# Fitting a nanobody to a helical surface and its flanking loops

A binder at this site on a DNA metabolism protein from Clostridia faces mixed chemistry. Helices present aromatic and aliphatic side chains among lysines and arginines, while the neighbouring glycine-rich loops offer mostly backbone. All structures and binding effects described here were computed, and none was measured.

Target sequence: MNQEKRILVCEDSMEGIFSAVYDGWKECAGGCKVNIQTSFPVSMELFTSYREIATDQSKAGKVMRTILMRLGSEVYEQICLAAASADEDRGTAIYYVLHRALGGGRCEKRVMEALADPYVSRVAKMALCVKREYHHYFGFVRFREIGGRFLLAKIQPGNDILSLMALHFSNRFPNENWVIYDEKRQKALCHEKGKECVMRKEVRIQVPGSAVGDMGEYEELWQTFCDSISIEARRNEKLQKQMLALHFRSNMPEFSVKG

Starting nanobody (VHH): EVQLVESGGGLVQPGGSLRLSCAASGFGFAYSTMSWVRQAPGKGLEWVATIGIYGGSTDYVDSVKGRFTISRDNAKKSLYLQMNSLRAEDTAVYYCAKVFPFDFGNFSRGQGTLVTVSS

The two are predicted to dock like this:
Amino acid sequence: MNQEKRILVCEDSMEGIFSAVYDGWKECAGGCKVNIQTSFPVSMELFTSYREIATDQSKAGKVMRTILMRLGSEVYEQICLAAASADEDRGTAIYYVLHRALGGGRCEKRVMEALADPYVSRVAKMALCVKREYHHYFGFVRFREIGGRFLLAKIQPGNDILSLMALHFSNRFPNENWVIYDEKRQKALCHEKGKECVMRKEVRIQVPGSAVGDMGEYEELWQTFCDSISIEARRNEKLQKQMLALHFRSNMPEFSVKG
Amino acid sequence: EVQLVESGGGLVQPGGSLRLSCAASGFGFAYSTMSWVRQAPGKGLEWVATIGIYGGSTDYVDSVKGRFTISRDNAKKSLYLQMNSLRAEDTAVYYCAKVFPFDFGNFSRGQGTLVTVSS
Repeated sequence: MNQEKRILVCEDSMEGIFSAVYDGWKECAGGCKVNIQTSFPVSMELFTSYREIATDQSKAGKVMRTILMRLGSEVYEQICLAAASADEDRGTAIYYVLHRALGGGRCEKRVMEALADPYVSRVAKMALCVKREYHHYFGFVRFREIGGRFLLAKIQPGNDILSLMALHFSNRFPNENWVIYDEKRQKALCHEKGKECVMRKEVRIQVPGSAVGDMGEYEELWQTFCDSISIEARRNEKLQKQMLALHFRSNMPEFSVKG
Repeated sequence: EVQLVESGGGLVQPGGSLRLSCAASGFGFAYSTMSWVRQAPGKGLEWVATIGIYGGSTDYVDSVKGRFTISRDNAKKSLYLQMNSLRAEDTAVYYCAKVFPFDFGNFSRGQGTLVTVSS
């Protein structure tokens, strides 16, 4: 009889994917082929079980730490970049790359060189596409000053790059209030002078037609922006930002993590 | 319930050979990375060898490379360790282990099988 297939459906986020990697690895002991998706399929497949995976910051953190400590910062960066891809197969590809790297006799720190493996090739391609896209935005993000209160940039990226931009723009504009808004995903990366970046979800922004409008209008926009999401969503986004800052720390020239 | 039962240990002279076996049940053996670990008297656990799910990816601690061979038979749900050119330093209880890489609490192992290498 053919192998049972199990589709893990997780939140469309890095933490969701890594929570599903954790749980999928445990479920591999049941002898099933594991796929990881971020949306339920339109129609159910025969001989396939579907399981919804709750995002668990502790599980995701354990996965990320294991990748960094056992596979090194280069592999860690590529896996995190691939997780930011918009491609629906990214969770499955990451899962099997990690099985190759961690499931063998020794941890394969050069796993991403094995491009003949179709999952390695997919992760490498997704990581490269994501990296090219956010590097493009480092040079092409156009801030408008809003009412003398903050800088606003609006983007429509193909990949979920917003959190990847946090360290770059925090280092370039540490003394500015700024917002980078992903119009496609209705997400905003917010930086207040002297504070850490915060991710806001489910945000709709209507920017005044003129940057020199009424001072009260700009104050209200800034306040709406800071208060536009639920308390639970703010808490989750704060934790997500902490996890993202951790996973990119080793890739900055002035920082490294030693095992 | 994960069950791992080691066998094949015994007393052997230096330079001799033994073949350890591990019978696995209660989990998807074919989809699990498996290891041998050992514990010498008065010492902590030492990793010996690991084999990936397809059997072609193996790794060994330096002290046993070239002397020990890990293998698996997924149809029989069995893990093996062929130990050749045994030395006194190989004296230990040998455990079969199921590996979970993301949580370094207790890994699953059996009761072990004693290997004694002495003149």

Residues are numbered sequentially along each chain, without an antibody numbering scheme. Each candidate was made from the best design so far, called the template, and compared with it. All replacements were in the binder.

## CDR3 on the helices, and the loops beside it

The first candidate combined P101L and F102Q in CDR3, the third binding loop, and ranked lower. Binder Pro101 had rested on target Trp25 and Leu102, while binder Phe102 occupied a largely hydrophobic pocket formed by target Val21, Tyr22, Trp25, Val63, Thr66 and Leu102. The candidate could not be placed reliably. Polar glutamine probably suited that pocket poorly, although either replacement could have been responsible.

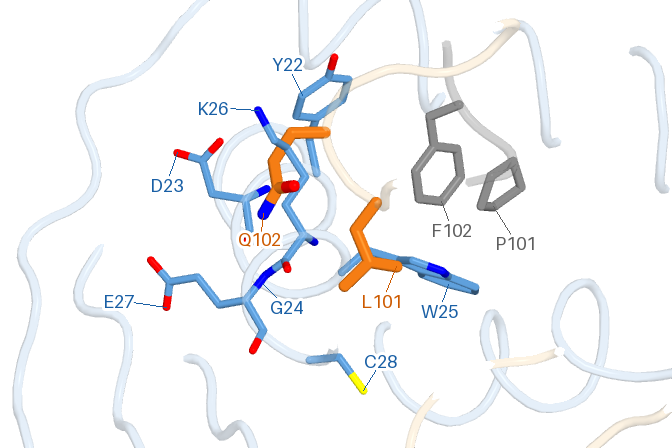
F102Q and P101L overlaid on the template's pose, with old side chains gray, new ones orange, and target residues including Tyr22 and Trp25 blue. Each close-up shows one of several predicted models, with close polar atoms joined by dashes; the discussion ignores those that don't recur across predictions.

Pairing Y31F in CDR1 with P101V left the prediction about level, so the template stayed. Binder Tyr31 had touched target Cys28 and Gly31, and phenylalanine touched target Gly30 and Gly31. Valine kept both of proline's partners, suggesting that another compact, nonpolar residue could serve there.

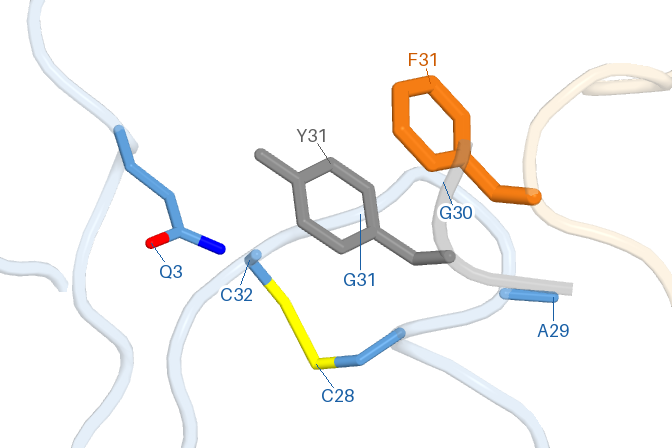
Y31F beside target Cys28, Gly30 and Gly31.

G52H in CDR2, together with F102W, also ranked about the same and was not kept. Tryptophan retained the pocket contacts and added target Leu98. Histidine met target Arg100, whereas glycine had only grazed the target's Gly103–Gly105 loop. The pose shifted: among other changes, binder Ser35 gained a hydrogen bond to the backbone of target Gly104, and binder Ser57 lost one to target Gly105. Gains and losses may have cancelled.

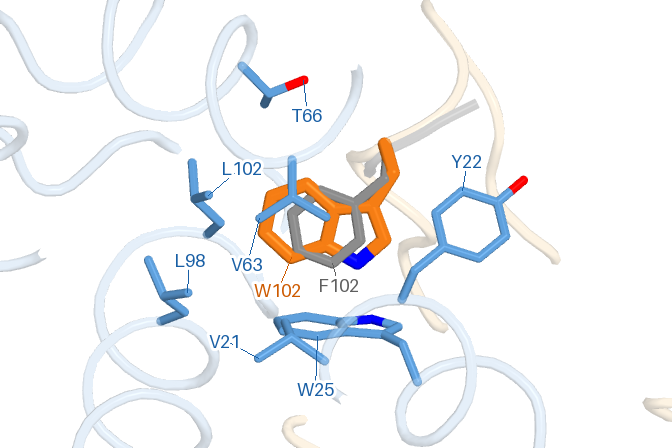
F102W among target Tyr22, Trp25, Leu98 and Leu102.

With S32F and D103W, the modelled interface deteriorated. Binder Ser32 had no steady partner, but binder Asp103 had formed a hydrogen bond with target Tyr22 and a salt bridge with target Lys62. No dependable pose emerged. Losing the carboxylate is a plausible cause, though added bulk in CDR1 could also have mattered.

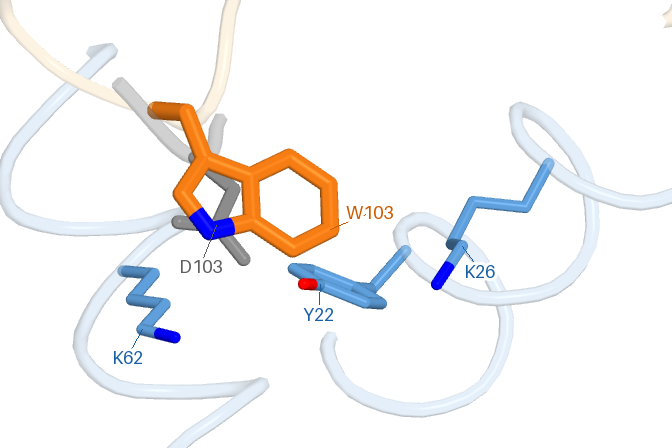
D103W near target Tyr22, Lys26 and Lys62.

F100L alone was predicted to weaken binding. Binder Phe100 had lain against target Tyr22, Trp25 and Lys26, and the leucine candidate's position was uncertain. Since leucine is also hydrophobic, this surface probably favored the broad, flat face of a ring.

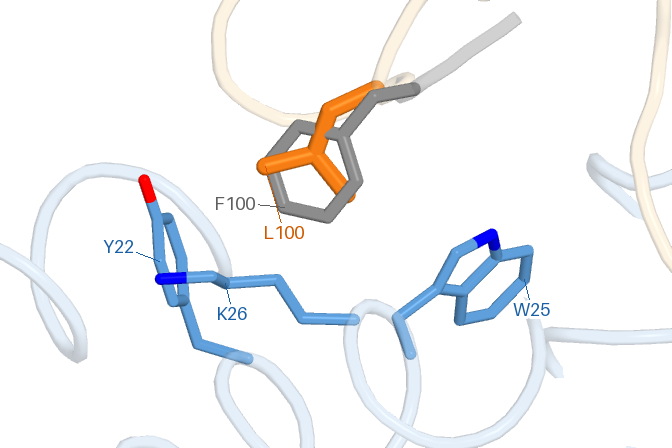
F100L beside target Tyr22, Trp25 and Lys26.

P101Y came out behind in the prediction. Proline's fit against target Trp25 and Leu102 gave way to an unresolved binding mode. Given that valine had been tolerated, tyrosine may simply have been too large.

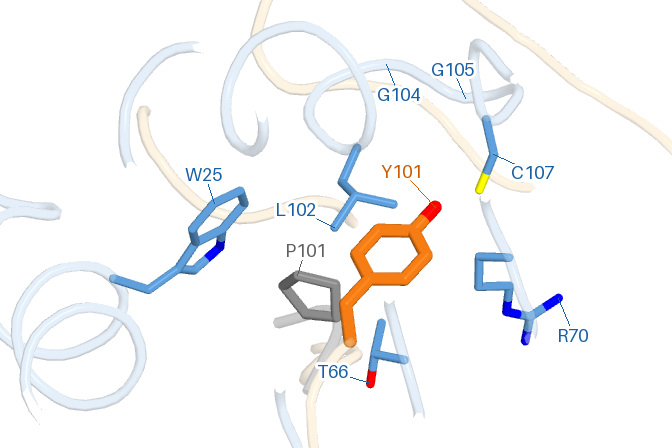
P101Y with target Trp25, Thr66, Arg70 and Leu102.

The candidate carrying K98I and F102D ranked lower. Binder Lys98 had made no lasting target contact, whereas binder Phe102 had filled the pocket, and no trustworthy pose showed what replaced those contacts. Burying aspartate's charge would be costly, but an effect of K98I on the loop cannot be excluded.

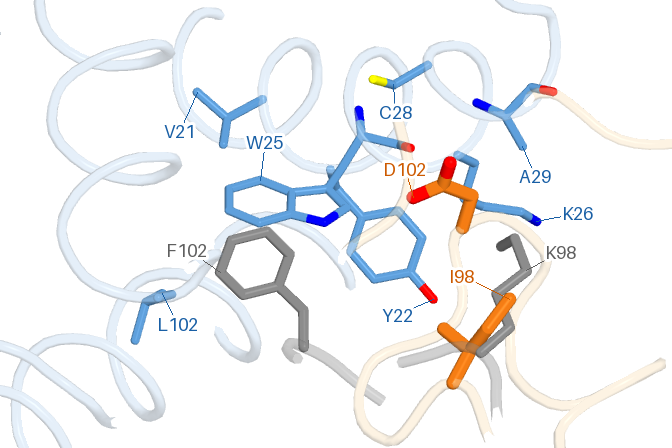
F102D and K98I superimposed on the template's pose near target Val21, Tyr22, Trp25 and Leu102.

## CDR1 and the rim of the site

Y31L with T33I came out ahead in the prediction and became the template. Leucine kept tyrosine's contacts with target Cys28 and Gly31. Binder Thr33 had hydrogen-bonded to the backbone of target Gly103, and isoleucine packed against that residue instead. Binder Phe104 also gained contact with target Gly259. A hydrogen bond that competes with water can be worth less than snug nonpolar packing, which may explain the result, but neither replacement was tested alone.

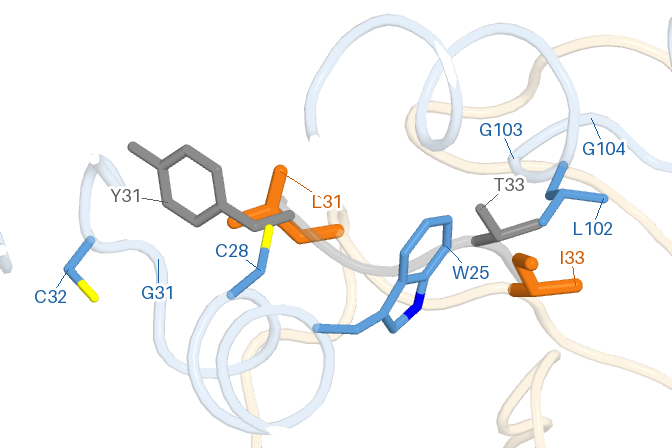
Y31L and T33I with target Trp25, Cys28, Gly31 and Gly103.

G28L and G52S together ranked far lower. Binder Gly28 had shared a backbone hydrogen bond with target Ala29, and binder Gly52 had skimmed the target's Gly103–Gly105 loop. The candidate found no convincing placement. Glycine allows close approach and unusual backbone angles, so a side chain at either position might have interfered.

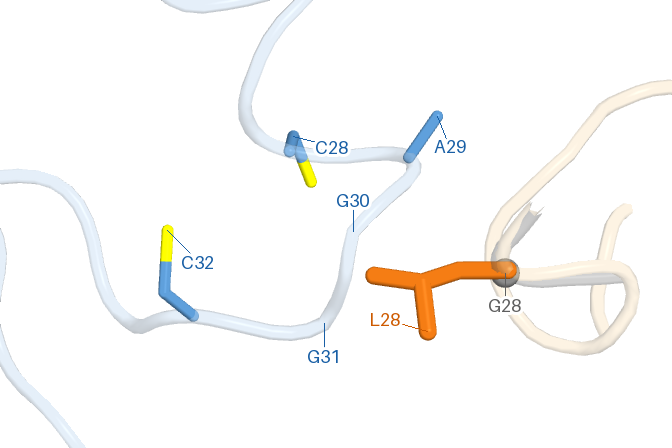
G28L laid onto the template's pose beside target Cys28, Ala29 and Gly30.

Combining F27Y with I33V was predicted to weaken binding. Binder Phe27 had only brushed target Ala29, while binder Ile33 had leaned on target Gly103. The new arrangement was uncertain, leaving valine's shorter reach and tyrosine's added hydroxyl as possible causes.

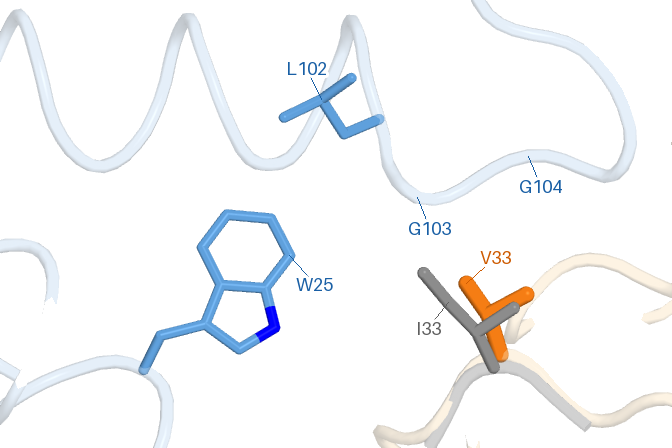
I33V near target Trp25, Leu102 and Gly103.

## The pocket and the glycine-rich loop

F102Y ranked far higher and was carried forward. Tyrosine touched the same pocket residues as phenylalanine. Elsewhere, binder Ile33 reached target Trp25, binder Ser57 gained a hydrogen bond to the backbone of target Arg106, and binder Asp103 packed against target Lys62, while binder Phe104 lost target Gly259. Tyrosine preserved the aromatic ring and may have seated the binder better. No hydrogen bond appeared for its hydroxyl, however, so the contacts do not fully explain the size of the gain.

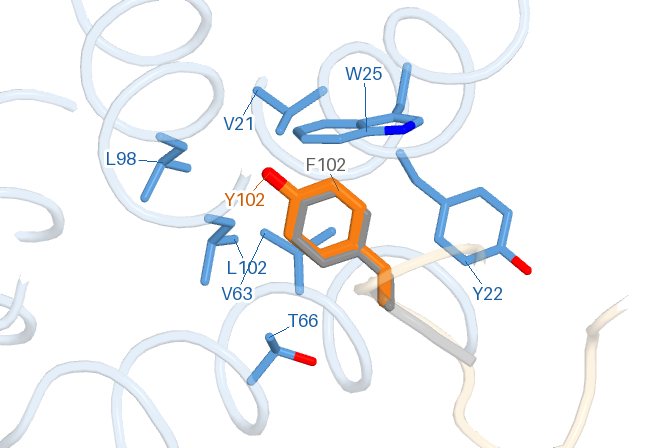
F102Y surrounded by target Val21, Tyr22, Trp25, Val63, Thr66 and Leu102.

After G52R and S57G, the modelled interface deteriorated sharply. Binder Ser57 had hydrogen-bonded to the backbone of target Gly105 and Arg106, with binder Gly52 lying lightly against the same loop. No reliable pose remained. Glycine at position 57 would remove a hydroxyl and loosen the backbone, while arginine would add bulk and positive charge near target Arg106. Either could have hurt.

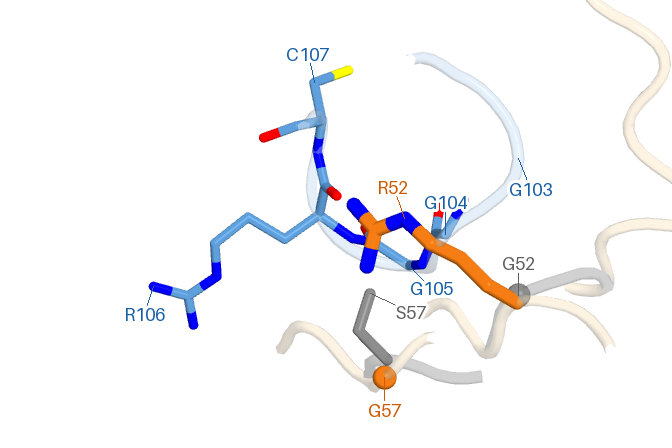
G52R and S57G overlaid on the template's pose along target Gly103 to Cys107.

G52T with F104I fell far behind in the prediction. Both original residues had made only faint contact in this template, binder Gly52 with the glycine-rich loop and binder Phe104 with target Arg70, and the candidate's placement was unclear. Such light contacts do not explain so large a loss. Crowding at position 52 is conceivable, although histidine had been accommodated there alongside F102W in a shifted pose.

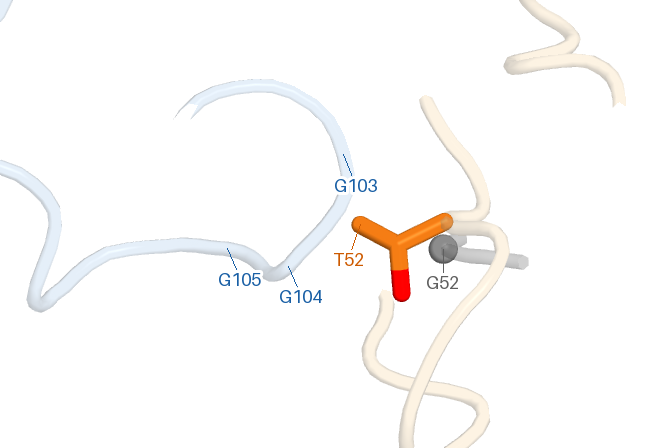
G52T beside target Gly103, Gly104 and Gly105.

## Around the rim and the pocket

L31Y with V99I was predicted to strengthen binding, and this pair entered the template. The restored tyrosine touched target Ala29 and Gly31, just as leucine had in the preceding template. Neither valine nor isoleucine at binder position 99 held a steady target contact. The contacts therefore leave the gain unexplained, and it cannot be assigned to either replacement.

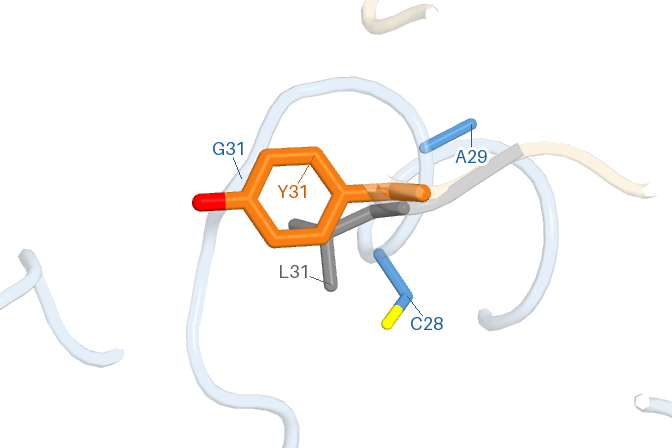
L31Y next to target Cys28, Ala29 and Gly31.

The candidate with I51T and Y102N ranked far lower. Binder Ile51 had scarcely reached target Gly105, whereas binder Tyr102 had spanned the pocket. No credible pose was obtained. Small, polar asparagine probably failed to replace the ring, echoing the glutamine and aspartate candidates, though I51T might also have disturbed the nanobody's own packing.

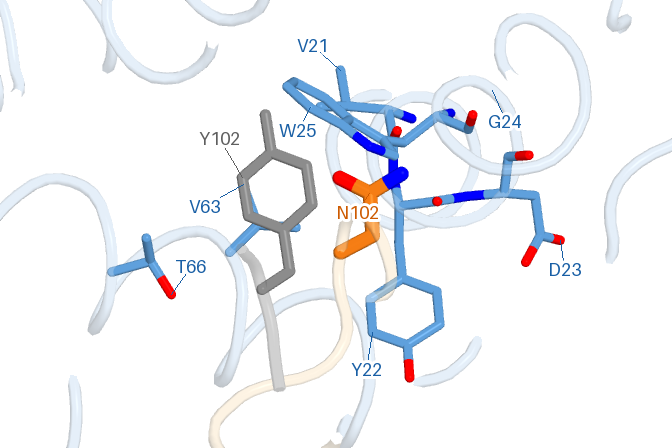
Y102N placed on the template's pose among target Val21, Tyr22, Trp25, Val63 and Thr66.

On its own, Y31E was predicted to weaken binding greatly. Tyrosine had covered target Ala29 and Gly31, and the glutamate candidate could not be positioned with confidence. Tyrosine, phenylalanine and leucine had all been accommodated here, suggesting that this patch favored nonpolar surface and offered little to compensate a charge removed from water.

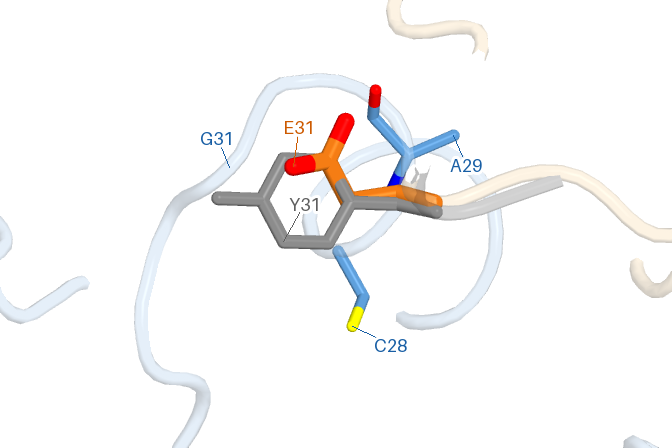
Y31E facing target Cys28, Ala29 and Gly31.

## The whole interface

The best design was the candidate made with L31Y and V99I. It differed from the start by T33I, V99I and F102Y, ranked far higher, and had a confidently predicted interface.

Final sequence: EVQLVESGGGLVQPGGSLRLSCAASGFGFAYSIMSWVRQAPGKGLEWVATIGIYGGSTDYVDSVKGRFTISRDNAKKSLYLQMNSLRAEDTAVYYCAKIFPYDFGNFSRGQGTLVTVSS

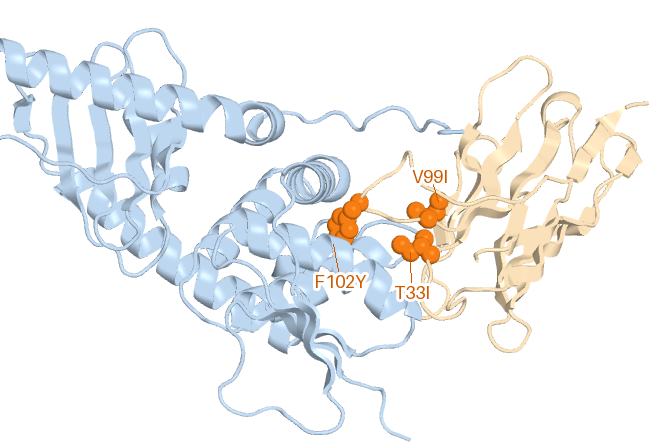
The final complex, with the target pale blue, the binder pale orange, and side chains that differ from the start as orange spheres.

The predictions favored an aromatic CDR3 against the target's helices. Binder position 102 did best with tyrosine, and every candidate with glutamine, aspartate or asparagine there ranked lower, though each carried a second replacement. Position 100 favored phenylalanine over leucine, and position 101 suited compact proline or valine better than tyrosine. Beside this cluster, binder Asp103 supplied a negative charge for target Lys62, and binder Phe104 lay against target Arg70.

At the rim, the predictions favored an aromatic or aliphatic residue at binder position 31 and strongly disfavored glutamate. The leading designs carried Ile33, and the best added Ile99, although neither contribution was isolated. Binder Gly28, Ile53 and Ser57 met the target backbone to backbone, while binder Asp59 paired with target Arg106. The modelled results support preserving these contacts, treating the binder's glycines at 28 and 52 with caution, and keeping small polar or charged side chains out of the pocket.